The starting design was a 64-residue minibinder that sat against a largely helical surface of its target, a YdhG-like domain-containing protein from Nitrobacteraceae.

Target sequence: MKRTSIPAFSDRNVAKVFDAYPEDIRARLVRLRGLIFDTAKNMEEVGPLEETLKWGQPSYLTTESGSGSTIRIGREKADGRIAMYFHCQTDLVATFRDLYPTQMTYGGNRSILFEASDRILEKALRHCIGLALTYHARKSAVKSNNVPVRKPASRTTPASARPKAAALKPRARQS

Starting design: SDEEEDAGVFSAEDRRFLRENPGMAAFGRRIRRENPDRPYVKRMFLAQKKVHERILRMAEEEEE

Predicted structure:
């Protein structure tokens, strides 16, 4: 079984952030980093990623292609859980909950959270990463005209009769 | 049921895929609830399916 390819750090400040974590945390974040780069490598429309810091956290941008939404990784300040962060204005985390309702833990509309004892589910996580890295390309490809990309949730709040079941959370499937 | 409504939007081949991939079916139902434009819903679903299929090919290649 192949391991993910892990590119060398090119941004010294990002490398310092990784090196500052305890080794067990660093190893898990490095694995997430590897999955991000490997997924991007396997998706032609994504192109090269920019790795930098945003708010002190390693961040992965599709600066050249414009294909995706930014991914960040780090730790939750409140409880120390490792997290992968997604832009809160996208429907990405809502989509991940649809796809993987019991396989991963989510924080609000912005993160996947990793428990200390959890295996990293590489296939599921690569799928989620791929959706983030192609977010804008996919939205552009499906538009039928020149109007702005419609937000997938909640611009219909003035209509008082609509159920809220689809807002941020599908009906939490605790199966 | 929501699965029967999917039959009104998707081909037989796509419906078989949905039965085999319940997370994609859940995504399709949410997108349909949030978007009345059925052609748009179908295009959104197919774009997600392309990413899913690429990931499956990656996983199969890595198992070799």
């Amino acid at each position: 079984m192949k391991r993910t390819s892990i590119p060398a750090f090119s941004d010294r400040n990002v490398a310092k952030v990784f090196d500052a974590y305890p080794e067990d945390i660093r190893a898990r974040l490095v694995r997430l980093r590897g999955l991000i780069f490997d997924t991007a490598k396997n998706m032609e429309e994504v192109g090269p990623l920019e790795e930098t810091l945003k708010w002190g956290q390693p961040s992965y941008l599709t600066t050249e292609s414009g294909s995706g939404s930014t991914i960040r990784i780090g730790r939750e300040k409140a409880d120390g859980r490792i997290a992968m962060y997604f832009h809160c204005q996208t429907d990405l985390v809502a989509t991940f909950r649809d796809l993987y309702p019991t396989q991963m833990t989510y924080g609000g509309n912005r993160s996947i959270l990793f428990e200390a004892s959890d295996r990293i589910l590489e296939k599921a996580l690569r799928h989620c990463i791929g959706l983030a890295l192609t977010y804008h390309a996919r939205k552009s490809a499906v538009k039928s005209n020149n109007v702005p990309v419609r937000k997938p949730a909640s611009r219909t709040t003035p209509a008082s009769a609509r159920p809220k079941a689809a807002a941020l959370k599908p009906r939490a499937r605790q199966s | 049921s929501d699965e029967e409504e999917d039959a009104g939007v998707f081909s037989a081949e796509d419906r078989r895929f949905l039965r085999e991939n319940p997370g994609m079916a859940a995504f399709g139902r949410r997108i349909r609830r949030e978007n009345p434009d059925r052609p748009y819903v179908k295009r959104m679903f197919l774009a997600q399916k392309k990413v899913h299929e690429r990931i499956l090919r990656m996983a199969e290649e890595e198992e070799e």

All structures and effects on binding described here were computed, not measured.

Two binder helices formed the interface. On helix 3, M24, A26 and F27 lay against a target patch comprising T95, D98 and L99. Nearby, binder R30 formed salt bridges with target D91 and D98, hydrogen-bonded to T95 and rested on A94. Helix 4 ran from target V142, which met binder Y40, R43 and M44, to target R126 and H127, which met binder I55. Each candidate was made from, and compared with, the current lead, initially this design.

## Candidate 1: R30Y and R54N

The binder with R30Y and R54N was predicted to underperform the starting design by a wide margin. It could not be placed reliably on the target. The mutations removed both the charge behind R30's salt bridges and the arginine that hydrogen-bonded to the backbone of target N42, so their effects could not be separated.

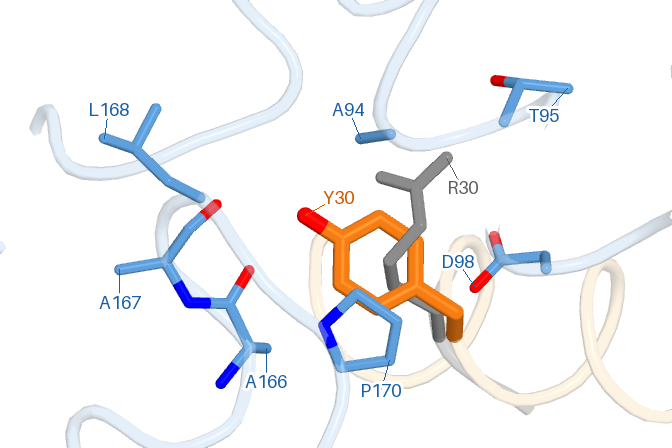
R30Y near target A94, T95 and D98, overlaid on the earlier pose, with the old side chain gray, the new one orange and target residues blue. These views use one predicted model apiece and draw its polar contacts as dashes; the text follows the consensus of the predictions, so the two can differ.

## Candidate 2: I55F

The I55F variant showed greatly improved predicted binding and became the current lead. Isoleucine had touched target R126 and H127; phenylalanine kept both and also reached T39, M43 and G130. The larger ring probably filled the space between these two target segments better, outweighing contacts lost by binder Q48 and V51.

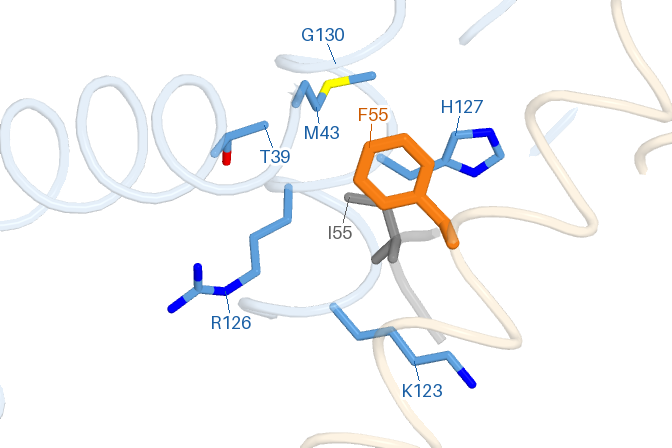
I55F among target T39, M43, R126, H127 and G130.

## Candidate 3: R30V

R30V was expected to weaken binding severely. No dependable binding arrangement emerged. A short, uncharged valine cannot reproduce arginine's salt bridges to target D91 and D98 or its hydrogen bond to T95, suggesting that this polar network anchored helix 3.

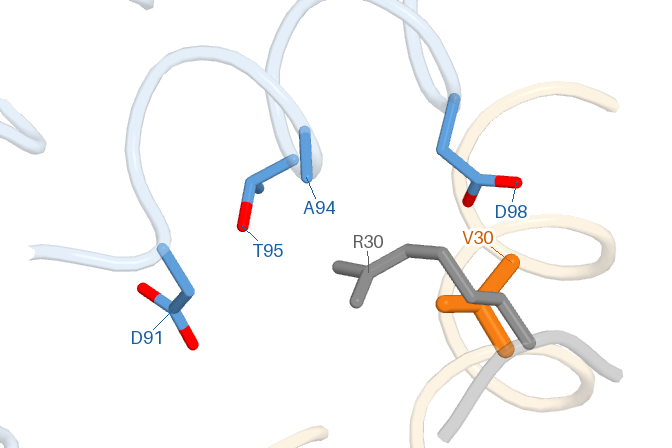
R30V beside target D91, A94, T95 and D98.

## Candidate 4: Q48V

The modelled effect of Q48V was to weaken binding. Glutamine had only grazed target T95, L99, L131 and R138, whereas valine packed against L131 and made a backbone hydrogen bond to H127. Neighboring binder residues also gained contacts, but F55 lost those with target H127 and G130, which may have cost more.

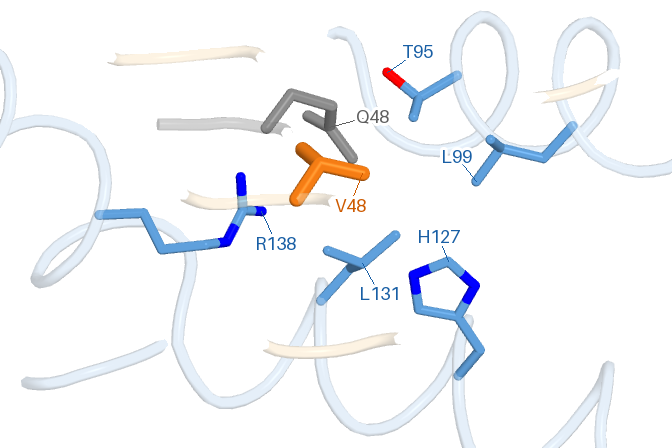
Q48V near target T95, L99, H127, L131 and R138.

## Candidate 5: Q48F

With Q48F, predicted affinity diminished relative to the current lead. Phenylalanine settled against target T95, L131 and R138, where glutamine had made only glancing contact, so the contacts did not explain the decline. Neither hydrophobic replacement improved on the polar original.

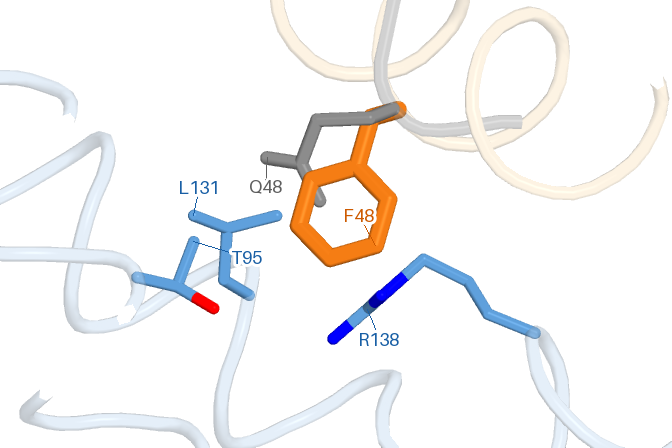
Q48F with target T95, L131 and R138, the earlier binder overlaid on the new pose.

## Candidate 6: G23E

The binder with G23E was predicted to fall far short of the current lead. Glycine had lain just within reach of target D98 and L99. Glutamate contacted L99, but the binder shifted and its M24 lost that same residue. Added bulk, or a negative charge near D98, may have been responsible.

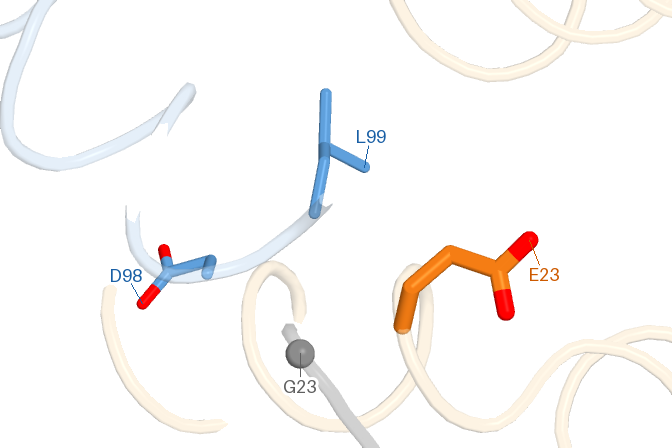
G23E beside target D98 and L99.

## Candidate 7: F27Y and M44E

The F27Y/M44E variant showed essentially unchanged computed binding and was not carried forward. Tyrosine preserved the ring's packing against target T95 and D98. At binder position 44, glutamate replaced a loosely engaged methionine and formed a salt bridge with target K139, a gain possibly offset by repulsion from nearby D91.

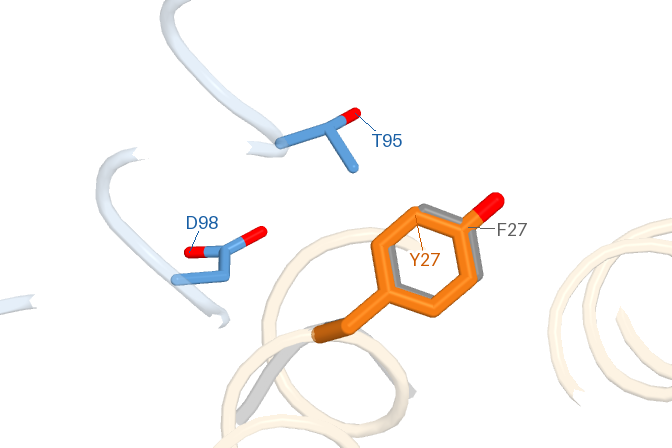
F27Y against target T95 and D98.

## Candidate 8: F55Q

F55Q was expected to weaken binding sharply. Glutamine kept contact with target R126 and H127 but lost T39, M43 and G130, the very residues phenylalanine had added. Contacts gained elsewhere did not compensate, supporting the inference that this site favored a large nonpolar ring.

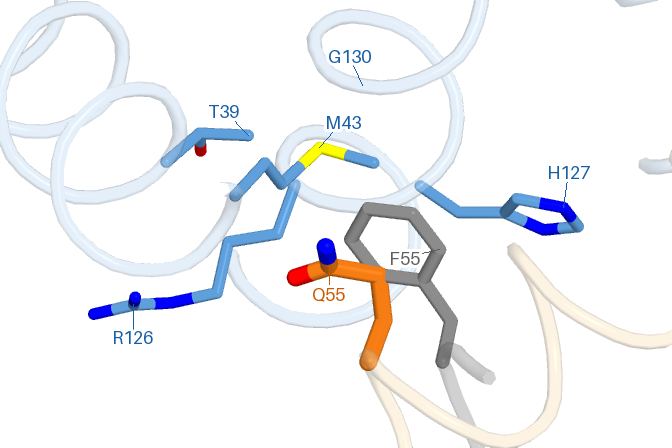
F55Q among target T39, M43, R126, H127 and G130.

## Candidate 9: M24V and R54G

The predicted effect of M24V with R54G was to weaken binding greatly. The shorter valine scarcely reached target L99, and glycine gave up R54's packing against target M43 and salt bridge with E45. The binder shifted, gaining contacts through H52 but losing others at target D98 and V142. Either mutation could have contributed.

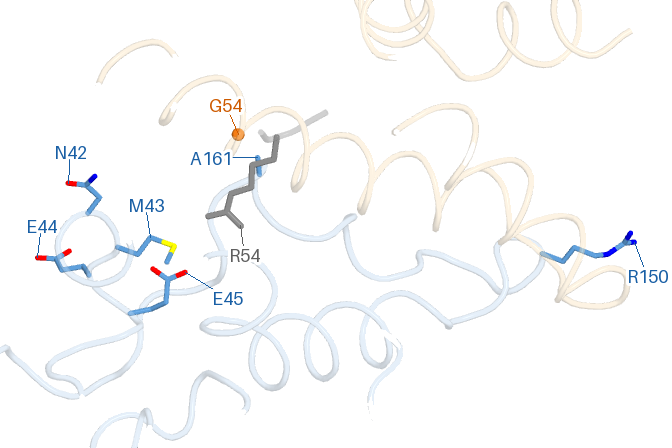
R54G near target N42, M43, E44 and E45.

## Candidate 10: G28A

With G28A, predicted affinity stayed about level, and the current lead was kept. Neither glycine nor alanine made persistent contact with the target, consistent with a position that tolerated an extra methyl group.

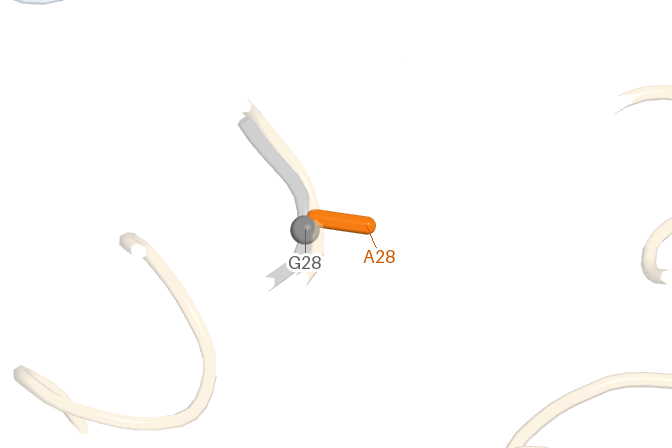
G28A, with the earlier binder overlaid on the new pose and no target residue close enough to draw.

## Candidate 11: R30A and V51R

The binder with R30A and V51R was predicted to trail far behind the current lead. Its position on the target was uncertain. Alanine removed R30's polar interactions, while arginine introduced a positive charge where V51 had touched target L131 and R138. Given R30V, the first mutation may have sufficed.

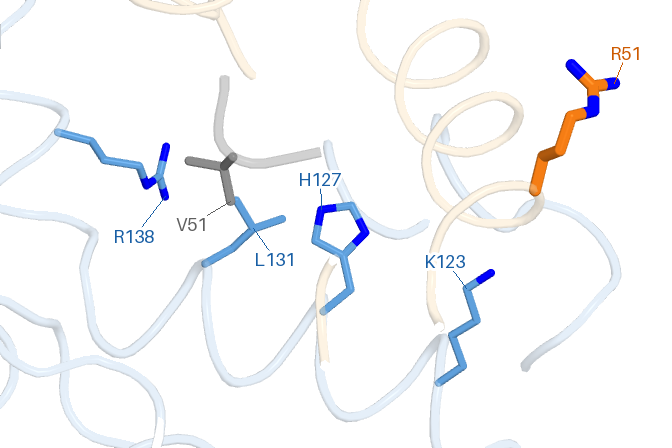
V51R overlaid on the earlier pose, near target H127, L131 and R138.

## Candidate 12: V51W

The V51W variant showed about the same modelled binding and was not adopted. Tryptophan kept contact with target R138 and exchanged L131 for M43. Binder F55 and M58 lost target T39 and N42, respectively, and R30 lost its salt bridge to target D91. The bulk appeared to be accommodated without net benefit.

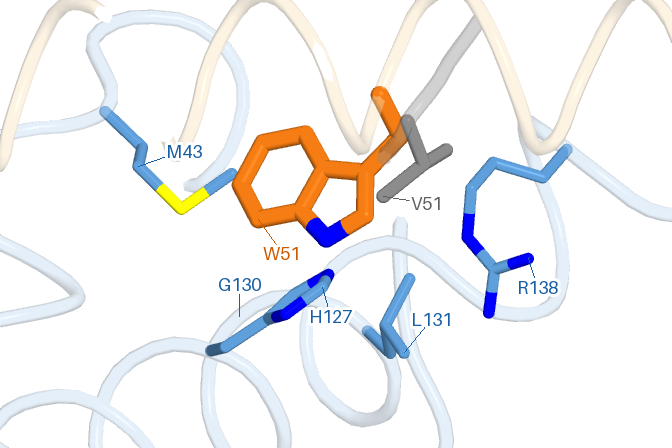
V51W among target M43, H127, G130, L131 and R138.

## Candidate 13: F27K and R30S

F27K with R30S was expected to weaken binding drastically. No reliable complex was obtained. Both the ring lying on target T95 and D98 and the arginine bridging to D91 and D98 were gone, and a lysine one helical turn from position 30 evidently did not make up for them.

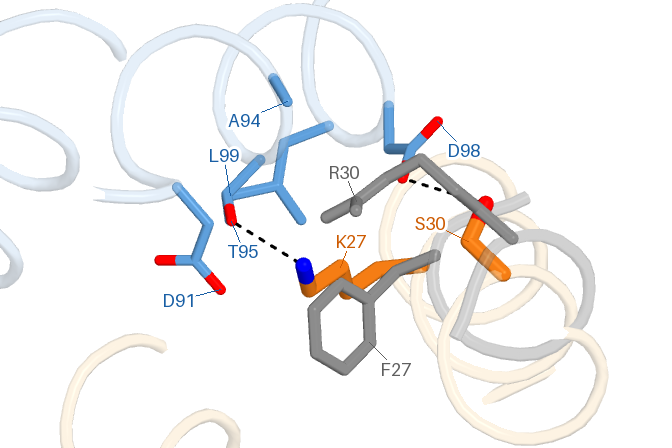
F27K and R30S beside target D91, A94, T95, D98 and L99.

## Candidate 14: L18M and A47W

The computed effect of L18M with A47W was to strengthen binding, and both entered the current lead. Alanine had only brushed target V142; tryptophan lay across A137, R138 and A141. Binder M44 also gained contact with R138, although R30 lost its salt bridge to target D91. Position 18 had no lasting target contact before or after. The broad indole ring offered a plausible explanation, but neither mutation was tested alone.

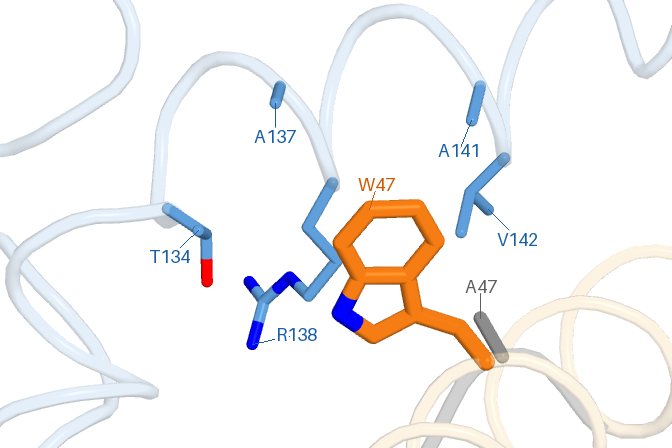
A47W near target T134, A137, R138, A141 and V142.

## Candidate 15: W47A and E64Q

With W47A and E64Q, predicted affinity was roughly retained, and the current lead stood. Alanine gave up the tryptophan's packing, the binder shifted, and its V51 replaced M44 against target R138. Position 64 engaged the target in neither form. The rearrangement may have compensated, but the result cautioned against crediting the preceding gain to W47 alone.

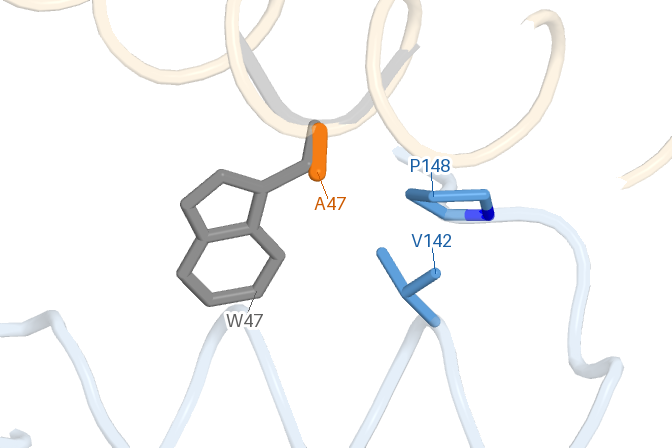
W47A with target V142 and P148, the earlier binder overlaid on the new pose.

## Candidate 16: F27R and R54A

The binder with F27R and R54A was predicted to underperform the current lead severely. Its placement was unresolved. The mutations removed aromatic packing against target T95 and D98, along with R54's contact with target M43 and salt bridges to E44 and E45. Either loss could have mattered.

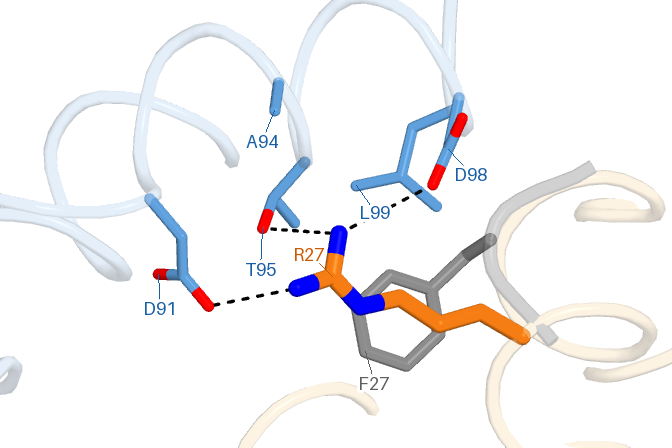
F27R near target T95, D98 and L99.

## Candidate 17: G23I and W47L

The G23I/W47L variant showed greatly reduced predicted binding. Its contacts could not be assigned with confidence. Leucine offered less surface to target A137, R138 and A141, but even alanine had been tolerated at binder position 47. Crowding by isoleucine near target D98 and L99 therefore seemed the likelier cause, in keeping with G23E.

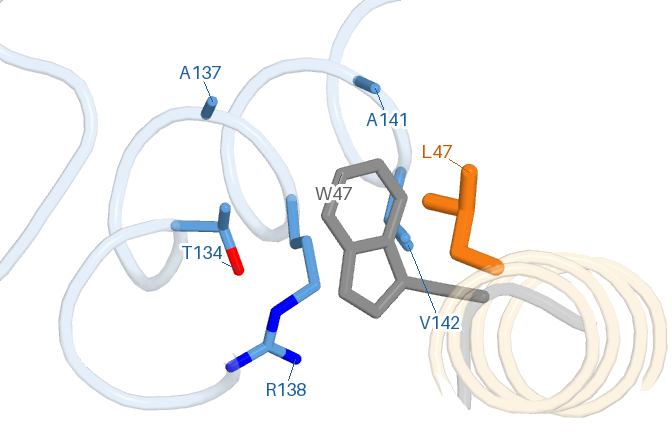
W47L beside target A137, R138 and A141.

## Candidate 18: R30G and F55Y

R30G with F55Y was expected to weaken binding greatly. No trustworthy orientation was found. Glycine eliminated R30's interactions with target A94, T95 and D98, while tyrosine added a hydroxyl to the ring packed between target M43 and H127. Since replacing R30 alone had been so damaging, tolerance for tyrosine remained unknown.

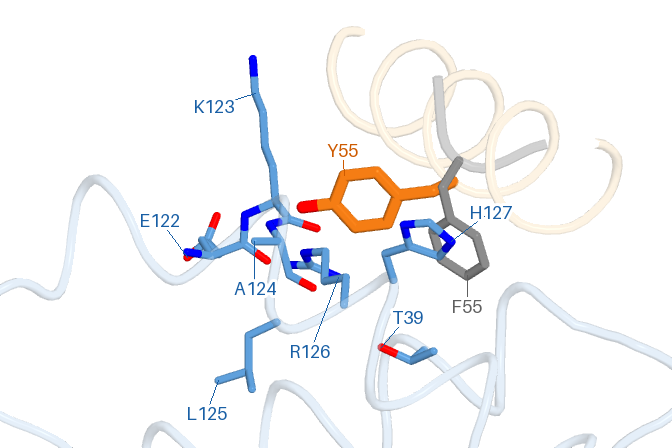
F55Y overlaid on the earlier pose, near target T39, K123, R126 and H127.

## Candidate 19: F55R and E62L

The predicted effect of F55R with E62L was to weaken binding severely. The binder could not be positioned with confidence. Its E62 had only skimmed target R126, whereas F55 had been extensively packed. Replacing that ring with a positive charge beside R126 was the more plausible cause, although it was not isolated.

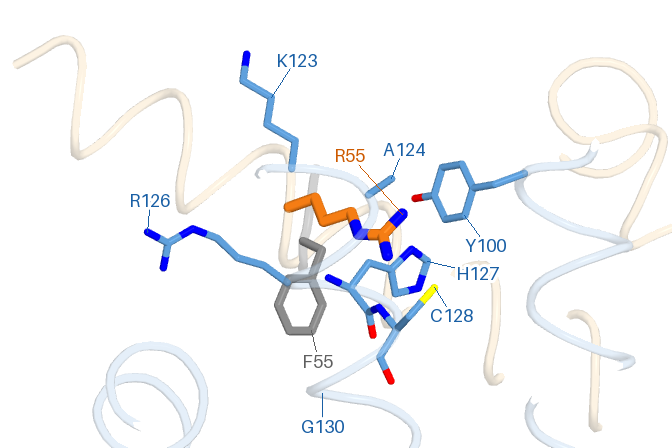
F55R overlaid on the earlier pose, near target K123, R126, H127 and G130.

## Final design

The best design overall was candidate 14, which differed from the start by L18M, A47W and I55F. It was predicted to bind far better than the starting design, with a confidently modelled interface.

Final sequence: SDEEEDAGVFSAEDRRFMRENPGMAAFGRRIRRENPDRPYVKRMFLWQKKVHERFLRMAEEEEE

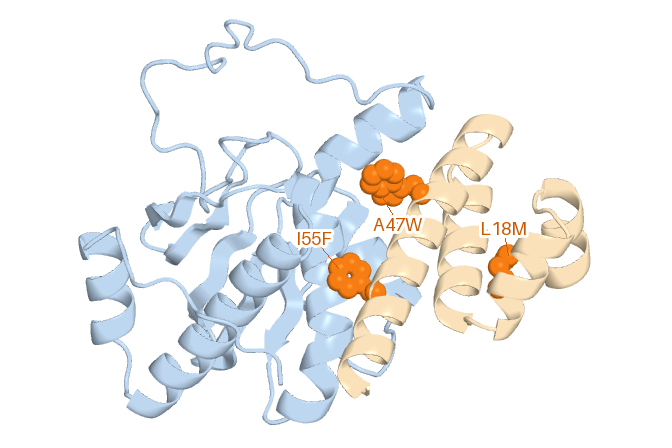
The final complex, with the target pale blue, the binder pale orange and the L18M, A47W and I55F side chains as orange spheres.

## What the predictions favored

The predictions most clearly favored two binder anchors: arginine at position 30, facing target T95 and acidic D98, and phenylalanine at 55, spanning target T39, M43, R126, H127 and G130. Evidence from paired mutations, and thus less certain, supported an aromatic ring at 27 against target T95 and D98, methionine at 24 against L99, and arginine at 54 beside acidic E44 and E45. Tryptophan at 47 added packing along target A137, R138 and A141 but appeared dispensable, and position 51 accepted either valine or tryptophan.

The predictions disfavored replacing binder R30, putting glutamine or arginine at 55, introducing bulk at G23, and exchanging Q48 for a hydrophobic residue, even one that made closer contact with the target.